The binder, an antibody Fv, covered a largely helical surface of a DUF6471 domain-containing protein from Pseudomonadota. Lysines, arginines and glutamates were interspersed there with leucines, alanines and tyrosines, and several loop residues completed the site. All structures and binding outcomes described here were predicted by computation, and none was observed in an experiment.

Target sequence: MRNNANFISNLATHVYSDDWSEKAANKLKAELRLSGVGYGELVTRLAQIGVEDTYKGVATKITRGRFTFAFFMQCMKALGKNEVRLD

Starting Fv: VH: QVQLQQSGPRLVRPSQTLSLTCAISGDSISKSFADYSWIRQSPSRGLEWLGRTFYYRRWINDYAVSVKSRITVNPDTSRNQFTLQLNSVTPEDTALYYCAREASGSDSGFGEHFLYWGQGTLVTVSS VL: QSALTQPASVSGSPGQSITISCTGTSSEVEDDYFVNWYQQHPDKAPKVLLYEDSRRPSGVSSRFSGSKSGNTASLTISGLQAEDQADYHCSSEGRRFQYVFGGGTKLTVL

Structure prediction before any mutation:
Amino acid sequence: MRNNANFISNLATHVYSDDWSEKAANKLKAELRLSGVGYGELVTRLAQIGVEDTYKGVATKITRGRFTFAFFMQCMKALGKNEVRLD
Amino acid sequence: QVQLQQSGPRLVRPSQTLSLTCAISGDSISKSFADYSWIRQSPSRGLEWLGRTFYYRRWINDYAVSVKSRITVNPDTSRNQFTLQLNSVTPEDTALYYCAREASGSDSGFGEHFLYWGQGTLVTVSS
Amino acid sequence: QSALTQPASVSGSPGQSITISCTGTSSEVEDDYFVNWYQQHPDKAPKVLLYEDSRRPSGVSSRFSGSKSGNTASLTISGLQAEDQADYHCSSEGRRFQYVFGGGTKLTVL
């Protein structure tokens, strides 16, 4: 355990902002691809649940990996998913 | 630095399978969170994306509609490479084939643009 | 044919500015989608020049700029130089994560 409480280092954290943004981006992109839902269709589905966005808006948020958890939840709702693995 | 090195035969007969390999250095195909694609270029059609592979819990592929029935992209994690197989080729498949990798994380932003390219392989399909 | 239309060729003299257009031919790829630009010298692989319509990767000169209005993206090269002579390709991501490239534009300097 490094730095832990130390830093929670090894176990908790590879807290490297770029790495985690990339992981988040890849997670959401992969869930969309598994569901066969591209960004354009996602915009349509988000609108059906009362969430307004644009293709560029969702594409930017997703690819940069710094979207809010609320946005992630909206996307999962749009995909009809009740859970997602973090691994 | 990420580098992509291509190999494979340059002459293929009609109706046979075109097979090419792309070896990756400076990056891990299974851990990079990047997409690895095949793109070809011909005078009549210009640049044409063919398909990609990426790892998310398992290997996942997306293929261009125009070749979906004939294409397979296979990762090989033990050799850190990926291959293209294009079945039932015709002379219209004659082209310069590239492998490519999308930008990731800290590069030039996250996105769907191809930052790293292999050197290209001219494949001729002819009797 | 390509879903993105580019002029086949464009020419200019050193020091001038030129613009290369990229116009979508299908509503599924143009309106709100990002456009990327690639430069390709003879016998070389394409090199990304701009992404997200107008963003420059590190190491790309500010002489290259991009814009987009409606269904037309534009690459502008200011202060044209001999080494800018190359092929230029636009691309956009179509529906279902499909990539689409334009037909390419050959730029001749002088």
């Amino acid at each position: 355990m490094r730095n832990n409480a130390n830093f929670i280092s090894n176990l908790a954290t590879h807290v490297y902002s770029d790495d985690w943004s990339e992981k988040a981006a890849n997670k959401l992109k992969a869930e969309l691809r598994l569901s066969g839902v591209g960004y354009g269709e996602l915009v349509t589905r988000l609108a059906q649940i009362g969430v307004e966005d644009t293709y560029k808006g969702v594409a930017t948020k997703i690819t940069r990996g710094r979207f809010t958890f609320a946005f992630f939840m909206q996307c999962m709702k749009a995909l009809g998913k009740n859970e997602v693995r973090l691994d | 630095q990420v580098q992509l090195q291509q190999s494979g035969p340059r002459l293929v007969r009609p109706s046979q399978t075109l097979s090419l390999t792309c070896a990756i250095s400076g990056d891990s195909i299974s851990k990079s969170f990047a997409d690895y694609s095949w793109i070809r270029q011909s005078p009549s059609r210009g640049l044409e994306w063919l398909g990609r592979t990426f790892y998310y819990r398992r290997w996942i592929n997306d293929y261009a509609v125009s070749v979906k029935s004939r294409i397979t992209v296979n990762p090989d994690t033990s050799r850190n490479q990926f291959t293209l197989q294009l079945n039932s080729v015709t002379p219209e498949d004659t082209a310069l084939y590239y492998c490519a990798r999308e930008a990731s994380g800290s590069d030039s932003g996250f996105g769907e643009h191809f930052l790293y390219w292999g050197q290209g392989t001219l494949v001729t399909v002819s009797s | 044919q390509s879903a993105l239309t580019q002029p086949a060729s464009v020419s200019g003299s050193p020091g001038q500015s030129i613009t290369i257009s990229c116009t979508g031919t299908s509503s599924e790829v143009e309106d709100d989608y990002f456009v990327n630009w690639y430069q390709q010298h003879p016998d070389k692989a394409p090199k990304v020049l701009l992404y997200e319509d107008s963003r420059r990767p590190s190491g790309v000169s500010s002489r290259f700029s991009g814009s987009k209005s409606g269904n037309t993206a534009s690459l502008t090269i200011s202060g044209l130089q001999a080494e800018d002579q190359a092929d230029y390709h636009c691309s956009s991501e179509g529906r279902r994560f499909q990539y689409v490239f334009g037909g390419g534009t050959k730029l001749t300097v002088l």

Residues were numbered sequentially along each chain, without an antibody numbering scheme. Each variant was made from, and compared with, the incumbent, meaning the best design up to that point.

## Variant 1

Heavy-chain F33→Y + G105→E gave a poorer predicted binder than the starting design. In CDR-H1, F33 had rested against target N26 and hydrogen-bonded to it through the backbone, while G105 in CDR-H3 had grazed target E22. The new glutamate may have repelled E22, but the variant had no reliable pose, and neither mutation could be singled out.

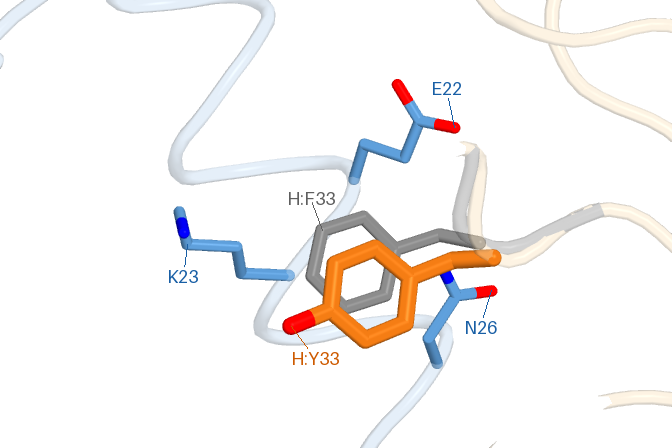
Heavy-chain F33→Y is overlaid on the earlier pose, with the old side chain gray, the new one orange and target E22, K23 and N26 blue. Here and below, any dashes link polar atoms that lie close in one sampled model; the text goes by what most predictions agree on, which may be fewer bonds.

## Variant 2

With heavy-chain R57→K + light-chain Y33→E, the Fv was predicted to bind worse. R57 in CDR-H2 had formed a salt bridge with target E31 and a hydrogen bond to the backbone of target R85; Y33 in CDR-L1 had leaned on target Y55. Lysine offered fewer hydrogen-bonding options and glutamate no ring, but the uncertain pose left the cause open.

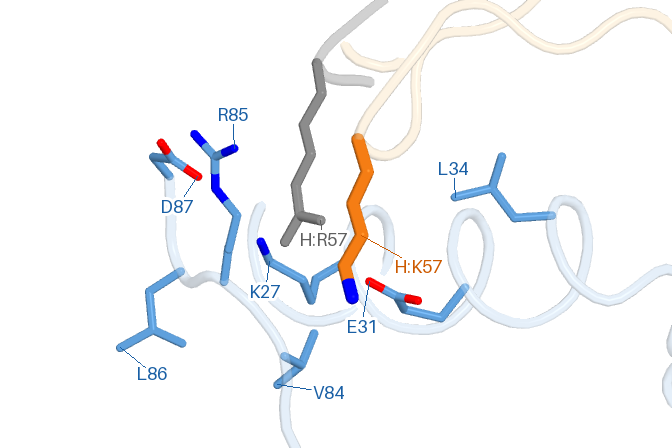
Heavy-chain R57→K is placed on the earlier pose near target K27, E31, R85 and D87.

## Variant 3

Light-chain D32→L + F97→N was a poorer predicted binder. D32 in CDR-L1 had contacted target Y55 and K56, and F97 in CDR-L3 had lain across target L32, R33, G38 and Y39. A small, polar asparagine probably covered that patch less well, although the variant could not be placed reliably and either mutation might have been responsible.

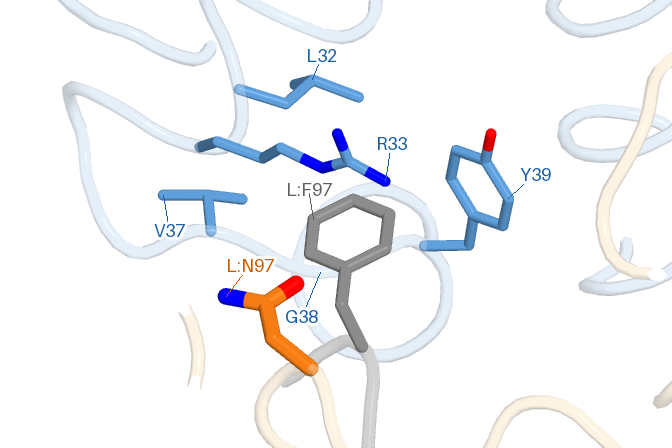
Light-chain F97→N appears on the earlier pose beside target L32, R33, G38 and Y39.

## Variant 4

The heavy-chain pair F33→D + F110→Y was predicted to bind worse. Aspartate replaced the ring beside target N26 with a charge, and tyrosine added a hydroxyl to a CDR-H3 ring that had met target E22, T63 and R64. Burying either polar group may have been costly, though no dependable pose showed this.

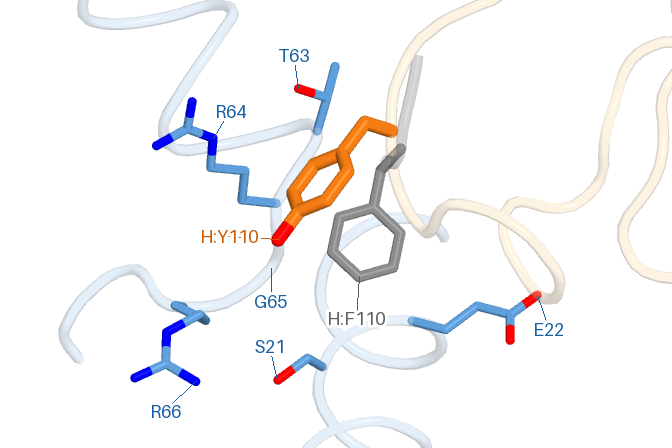
Heavy-chain F110→Y is shown with target E22, T63 and R64.

## Variant 5

Heavy-chain F33→Y + light-chain D32→W yielded a poorer predicted binder. Both side chains grew, the first beside target N26 and the second beside target Y55 and K56. Crowding was one possible explanation, but the complex was modelled too uncertainly to locate it.

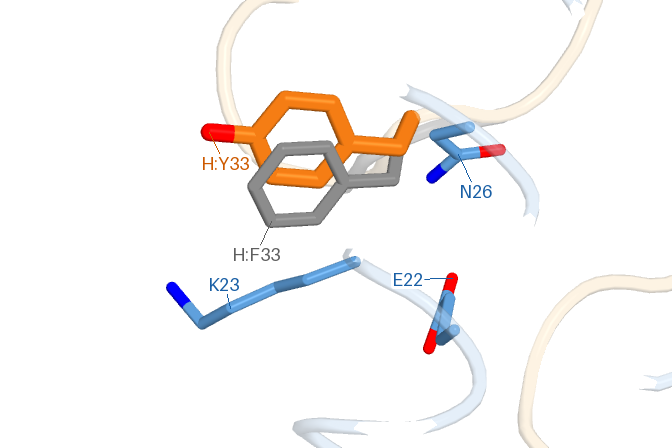
Heavy-chain F33→Y is superposed on the earlier pose near target E22, K23 and N26.

## Variant 6

Carrying heavy-chain F110→L alone, the Fv was predicted to bind worse. No trustworthy pose emerged. Leucine remained hydrophobic but lacked the flat face that had met target E22, T63 and R64, suggesting that a branched side chain fitted this spot poorly in the starting design.

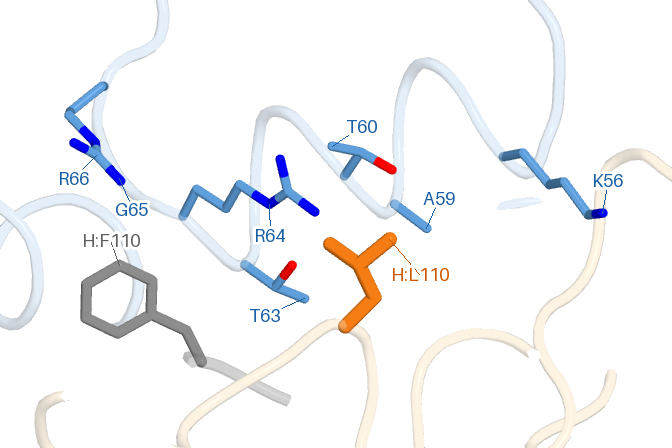
Heavy-chain F110→L is laid on the earlier pose near target T60, T63 and R64.

## Variant 7

Heavy-chain S32→F left predicted binding about the same and was not retained. The CDR-H1 serine had only brushed target E22, whereas phenylalanine settled against target N26. The position evidently had room for a ring, but the added contact brought no clear advantage.

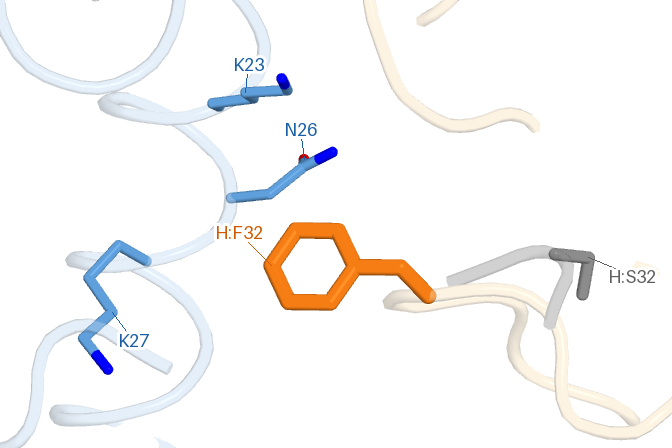
Heavy-chain S32→F is shown near target K23, N26 and K27, with the old binder overlaid on the new pose.

## Variant 8

Heavy-chain S32→I + light-chain D32→R made a poorer predicted binder. The serine had scarcely reached target E22, while the aspartate had adjoined target Y55 and K56. A positive charge next to K56 was a plausible liability, though with two mutations and no reliable pose this remained an inference.

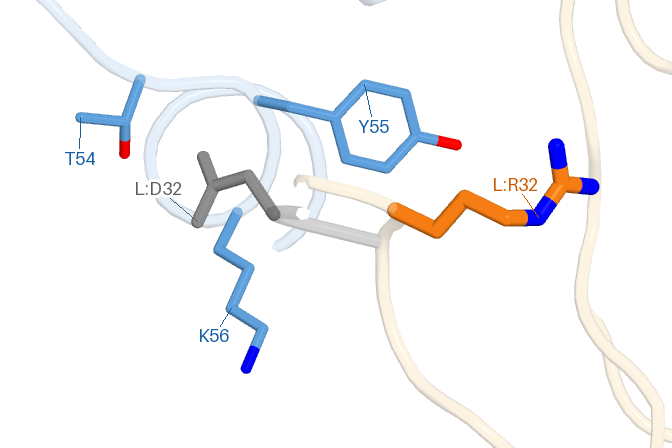
Light-chain D32→R is set on the earlier pose beside target T54, Y55 and K56.

## Variant 9

After heavy-chain F33→H, the Fv was predicted to bind worse. Its pose was uncertain, but this single mutation suggested that the site beside target N26 preferred a nonpolar ring. That reading also fitted the paired variants carrying tyrosine or aspartate there. The starting design remained the incumbent.

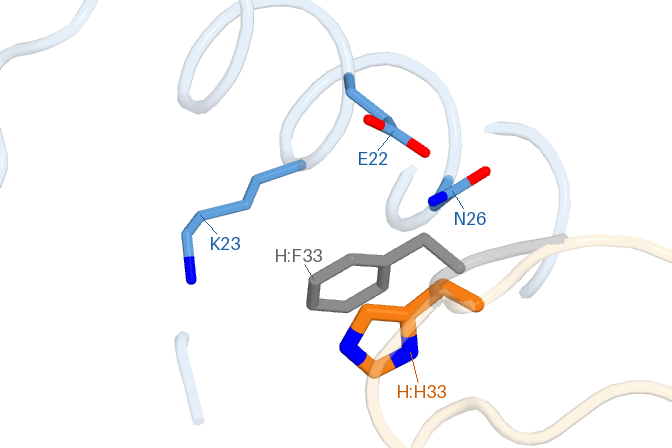
Heavy-chain F33→H is overlaid on the earlier pose with target E22, K23 and N26.

## Variant 10

Light-chain F34→L produced a far better predicted binder, which became the incumbent. In CDR-L1, leucine lay against target K56 as phenylalanine had, but the Fv shifted. Heavy-chain R58 reached target L34, and light-chain E30 and F97 reached target Y55 and G36, respectively.

Light-chain K68 also moved away from the like charge of target K56, while packing was lost between heavy-chain Y56 and target K27 and between light-chain Y33 and target Y55. The smaller side chain seemed to let the whole interface seat more favorably.

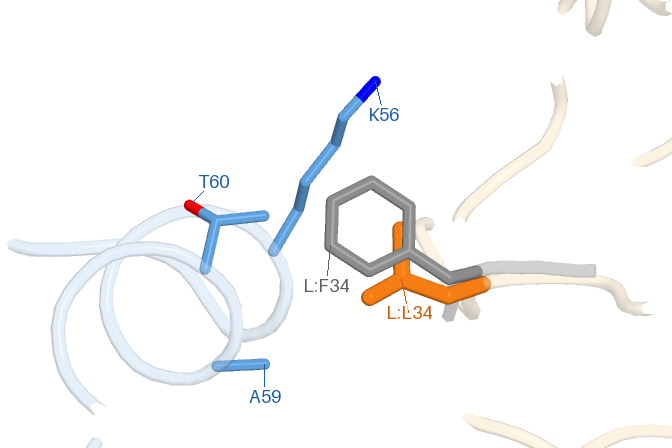
Light-chain F34→L is shown beside target K56, A59 and T60.

## Variant 11

With light-chain Y33→A, the design was predicted to bind worse than the new incumbent. Tyrosine had by now only grazed target Y55, whereas alanine nestled against it in a shifted pose. Heavy-chain F33 gained contact with target E22 and K23, but heavy-chain R58 left target L34, and light-chain D32 lost hydrogen bonds to target T54 and the K56 backbone. Those losses may have outweighed the gains in this background.

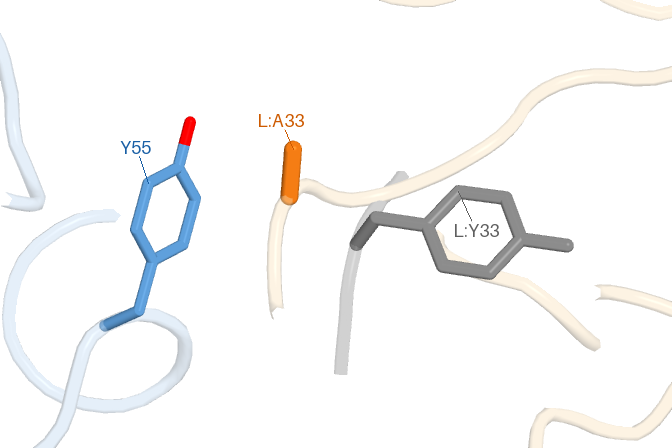
Light-chain Y33→A is shown with target Y55.

## Variant 12

Heavy-chain G111→N + light-chain D32→L was a far poorer predicted binder. Leucine could not reproduce the aspartate's hydrogen bonds to target T54 and the K56 backbone. Asparagine added bulk to CDR-H3 where glycine had just reached target K29. Either could have disturbed the fit, and no dependable pose distinguished them.

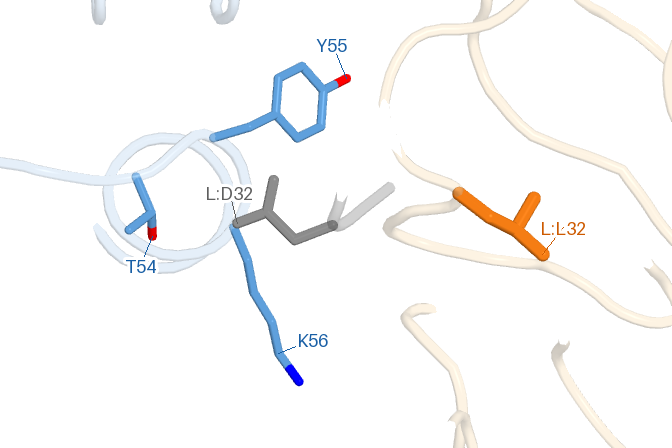
Light-chain D32→L is placed on the earlier pose near target T54, Y55 and K56.

## Variant 13

The heavy-chain R57→H variant was predicted to bind worse. Arginine had formed a salt bridge with target E31 despite the nearby positive charge of target K27; histidine merely rested against target R85. A shorter, mostly neutral side chain was probably a poor substitute where an acidic partner lay within arginine's reach.

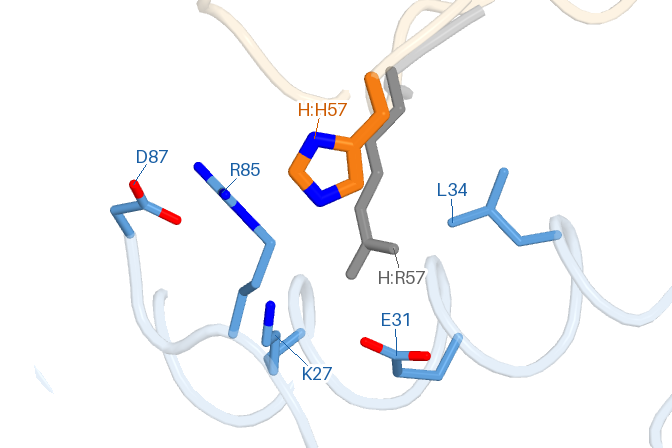
Heavy-chain R57→H appears among target K27, E31, R85 and D87.

## Variant 14

Heavy-chain G105→I + light-chain Y99→W was predicted to bind better, and both mutations entered the incumbent. Where glycine had made only glancing contacts, isoleucine packed against target S21, E22 and R64, presumably using the nonpolar parts of these residues. Neither aromatic residue at position 99 in CDR-L3 touched the target steadily.

The pose shifted, bringing heavy-chain F33 onto target E22 and K23 and heavy-chain R52 onto target R33. Losses included the salt bridge between light-chain D53 and target K56. Isoleucine offered the more visible explanation, but an indirect effect of tryptophan could not be excluded.

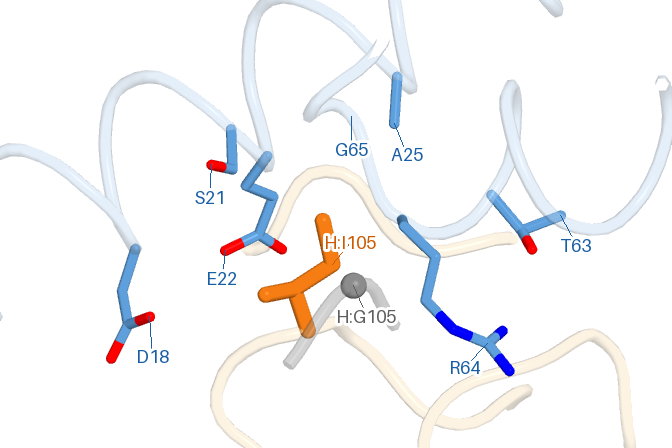
Heavy-chain G105→I is shown near target S21, E22 and R64, with the old binder laid on the new pose.

## Variant 15

Light-chain Y33→A + R96→K gave a better predicted binder and became the incumbent. Alanine and neighboring light-chain D32 closed onto target Y55, while lysine in CDR-L3 gave up arginine's hydrogen bond to the backbone of target G36. Light-chain E30 and E93 lost contacts with Y55, and D32 lost its hydrogen bond to target T54.

These exchanges did not readily explain the improvement. Since Y33→A alone had been unfavorable earlier, the difference apparently lay in R96→K, the intervening mutations, or their combination.

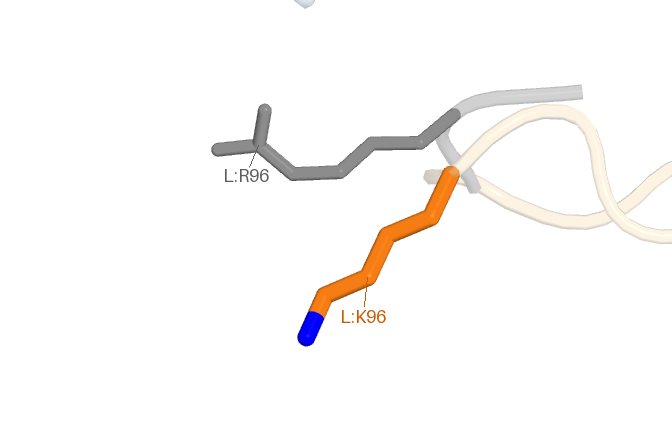
Light-chain R96→K is shown with the old binder on the new pose and no target residue near enough to draw.

## Variant 16

With light-chain F97→H, the Fv was predicted to bind about as well, and the incumbent stood. Histidine kept contact with target L32, R33, V37 and G38, exchanged G36 for Y39, and hydrogen-bonded to the V37 backbone. Heavy-chain F54 also reached target A30. Accessible backbone probably allowed this patch to accept a polar ring.

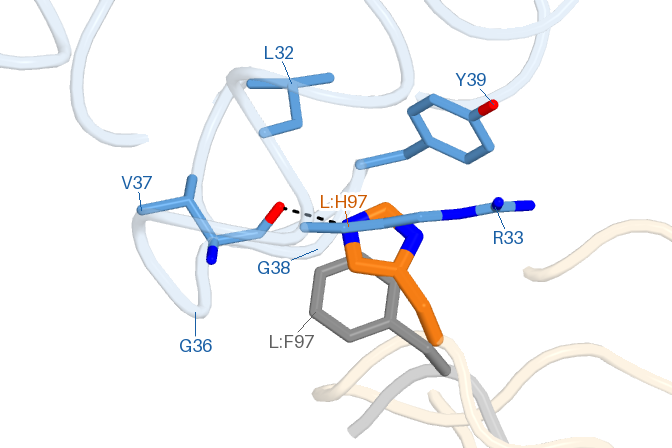
Light-chain F97→H is shown against target L32, R33 and G36 through Y39.

## Variant 17

Heavy-chain K31→P + F110→G made little difference to predicted binding and was not carried forward. Proline in CDR-H1 lost a marginal contact with target V15. Glycine gave up the ring's packing against target R64, but heavy-chain G111 gained a backbone hydrogen bond to target T63, and heavy-chain F54 met target A30. These gains may have compensated, or the ring may have mattered less once heavy-chain I105 also covered R64.

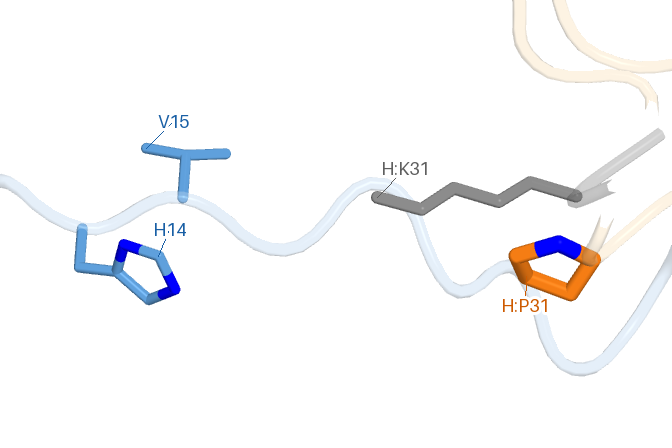
Heavy-chain K31→P is shown near target H14 and V15.

## Variant 18

Heavy-chain D35→T resulted in a poorer predicted binder. The CDR-H1 aspartate's salt bridge with target R33 became a hydrogen bond. Heavy-chain E102 and R57 gained salt bridges with target R33 and E31, respectively, but heavy-chain F33 left target E22, and R57 lost its hydrogen bond to the target D87 backbone. The rearrangement apparently did not make up for the missing charge at position 35.

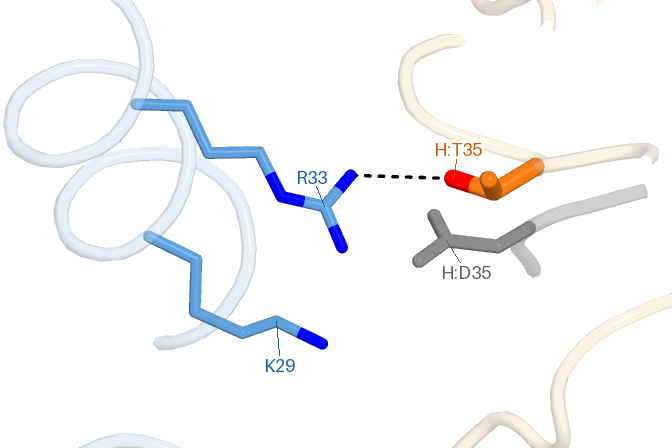
Heavy-chain D35→T is shown with target K29 and R33.

## The resulting design

Variant 15 was the best design overall and a far better predicted binder than the start, with a confidently modelled interface. It carried heavy-chain G105→I and light-chain Y33→A + F34→L + R96→K + Y99→W.

Final Fv: VH: QVQLQQSGPRLVRPSQTLSLTCAISGDSISKSFADYSWIRQSPSRGLEWLGRTFYYRRWINDYAVSVKSRITVNPDTSRNQFTLQLNSVTPEDTALYYCAREASISDSGFGEHFLYWGQGTLVTVSS VL: QSALTQPASVSGSPGQSITISCTGTSSEVEDDALVNWYQQHPDKAPKVLLYEDSRRPSGVSSRFSGSKSGNTASLTISGLQAEDQADYHCSSEGRKFQWVFGGGTKLTVL

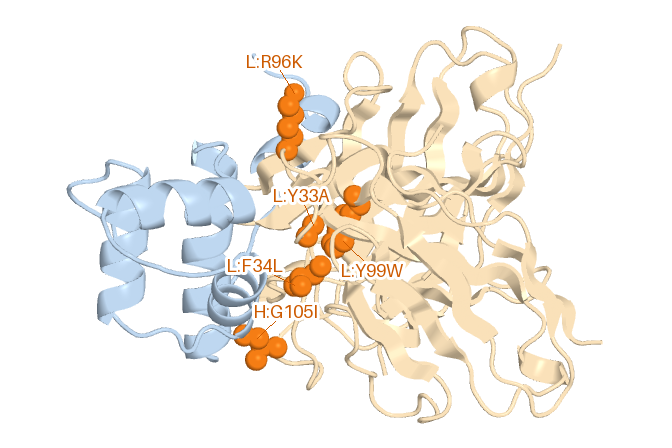
The whole final complex shows the target in pale blue, the binder in pale orange and the side chains that differ from the start as orange spheres.

## What the predictions favored

On the heavy chain, the predictions favored matched charges: an acidic residue at 35 facing target R33, and arginine at 57 within reach of target E31 or D87. They also favored phenylalanine at 33 against target N26 and its neighbors, and isoleucine at 105 over target S21, E22 and R64, although isoleucine was introduced only together with light-chain W99. Heavy-chain Y56 bonded to target K27 and E31, heavy-chain E112 paired with target K29, and light-chain E52 with target R64, but these positions were never varied.

On the light chain, the clearest preference was for leucine over phenylalanine at 34, beside target K56. Either phenylalanine or histidine served at 97, against the target loop around V37 and G38. Aspartate at 32 appeared worth keeping, since every variant that replaced it was a poorer predicted binder, though each carried a second mutation.

The predictions argued against neutralizing heavy-chain D35, shortening heavy-chain R57 or adding polarity at heavy-chain F33. Results at light-chain 33 and heavy-chain 110 varied with the substitution or its accompanying mutations, so preferences there were best reassessed whenever the modelled pose moved.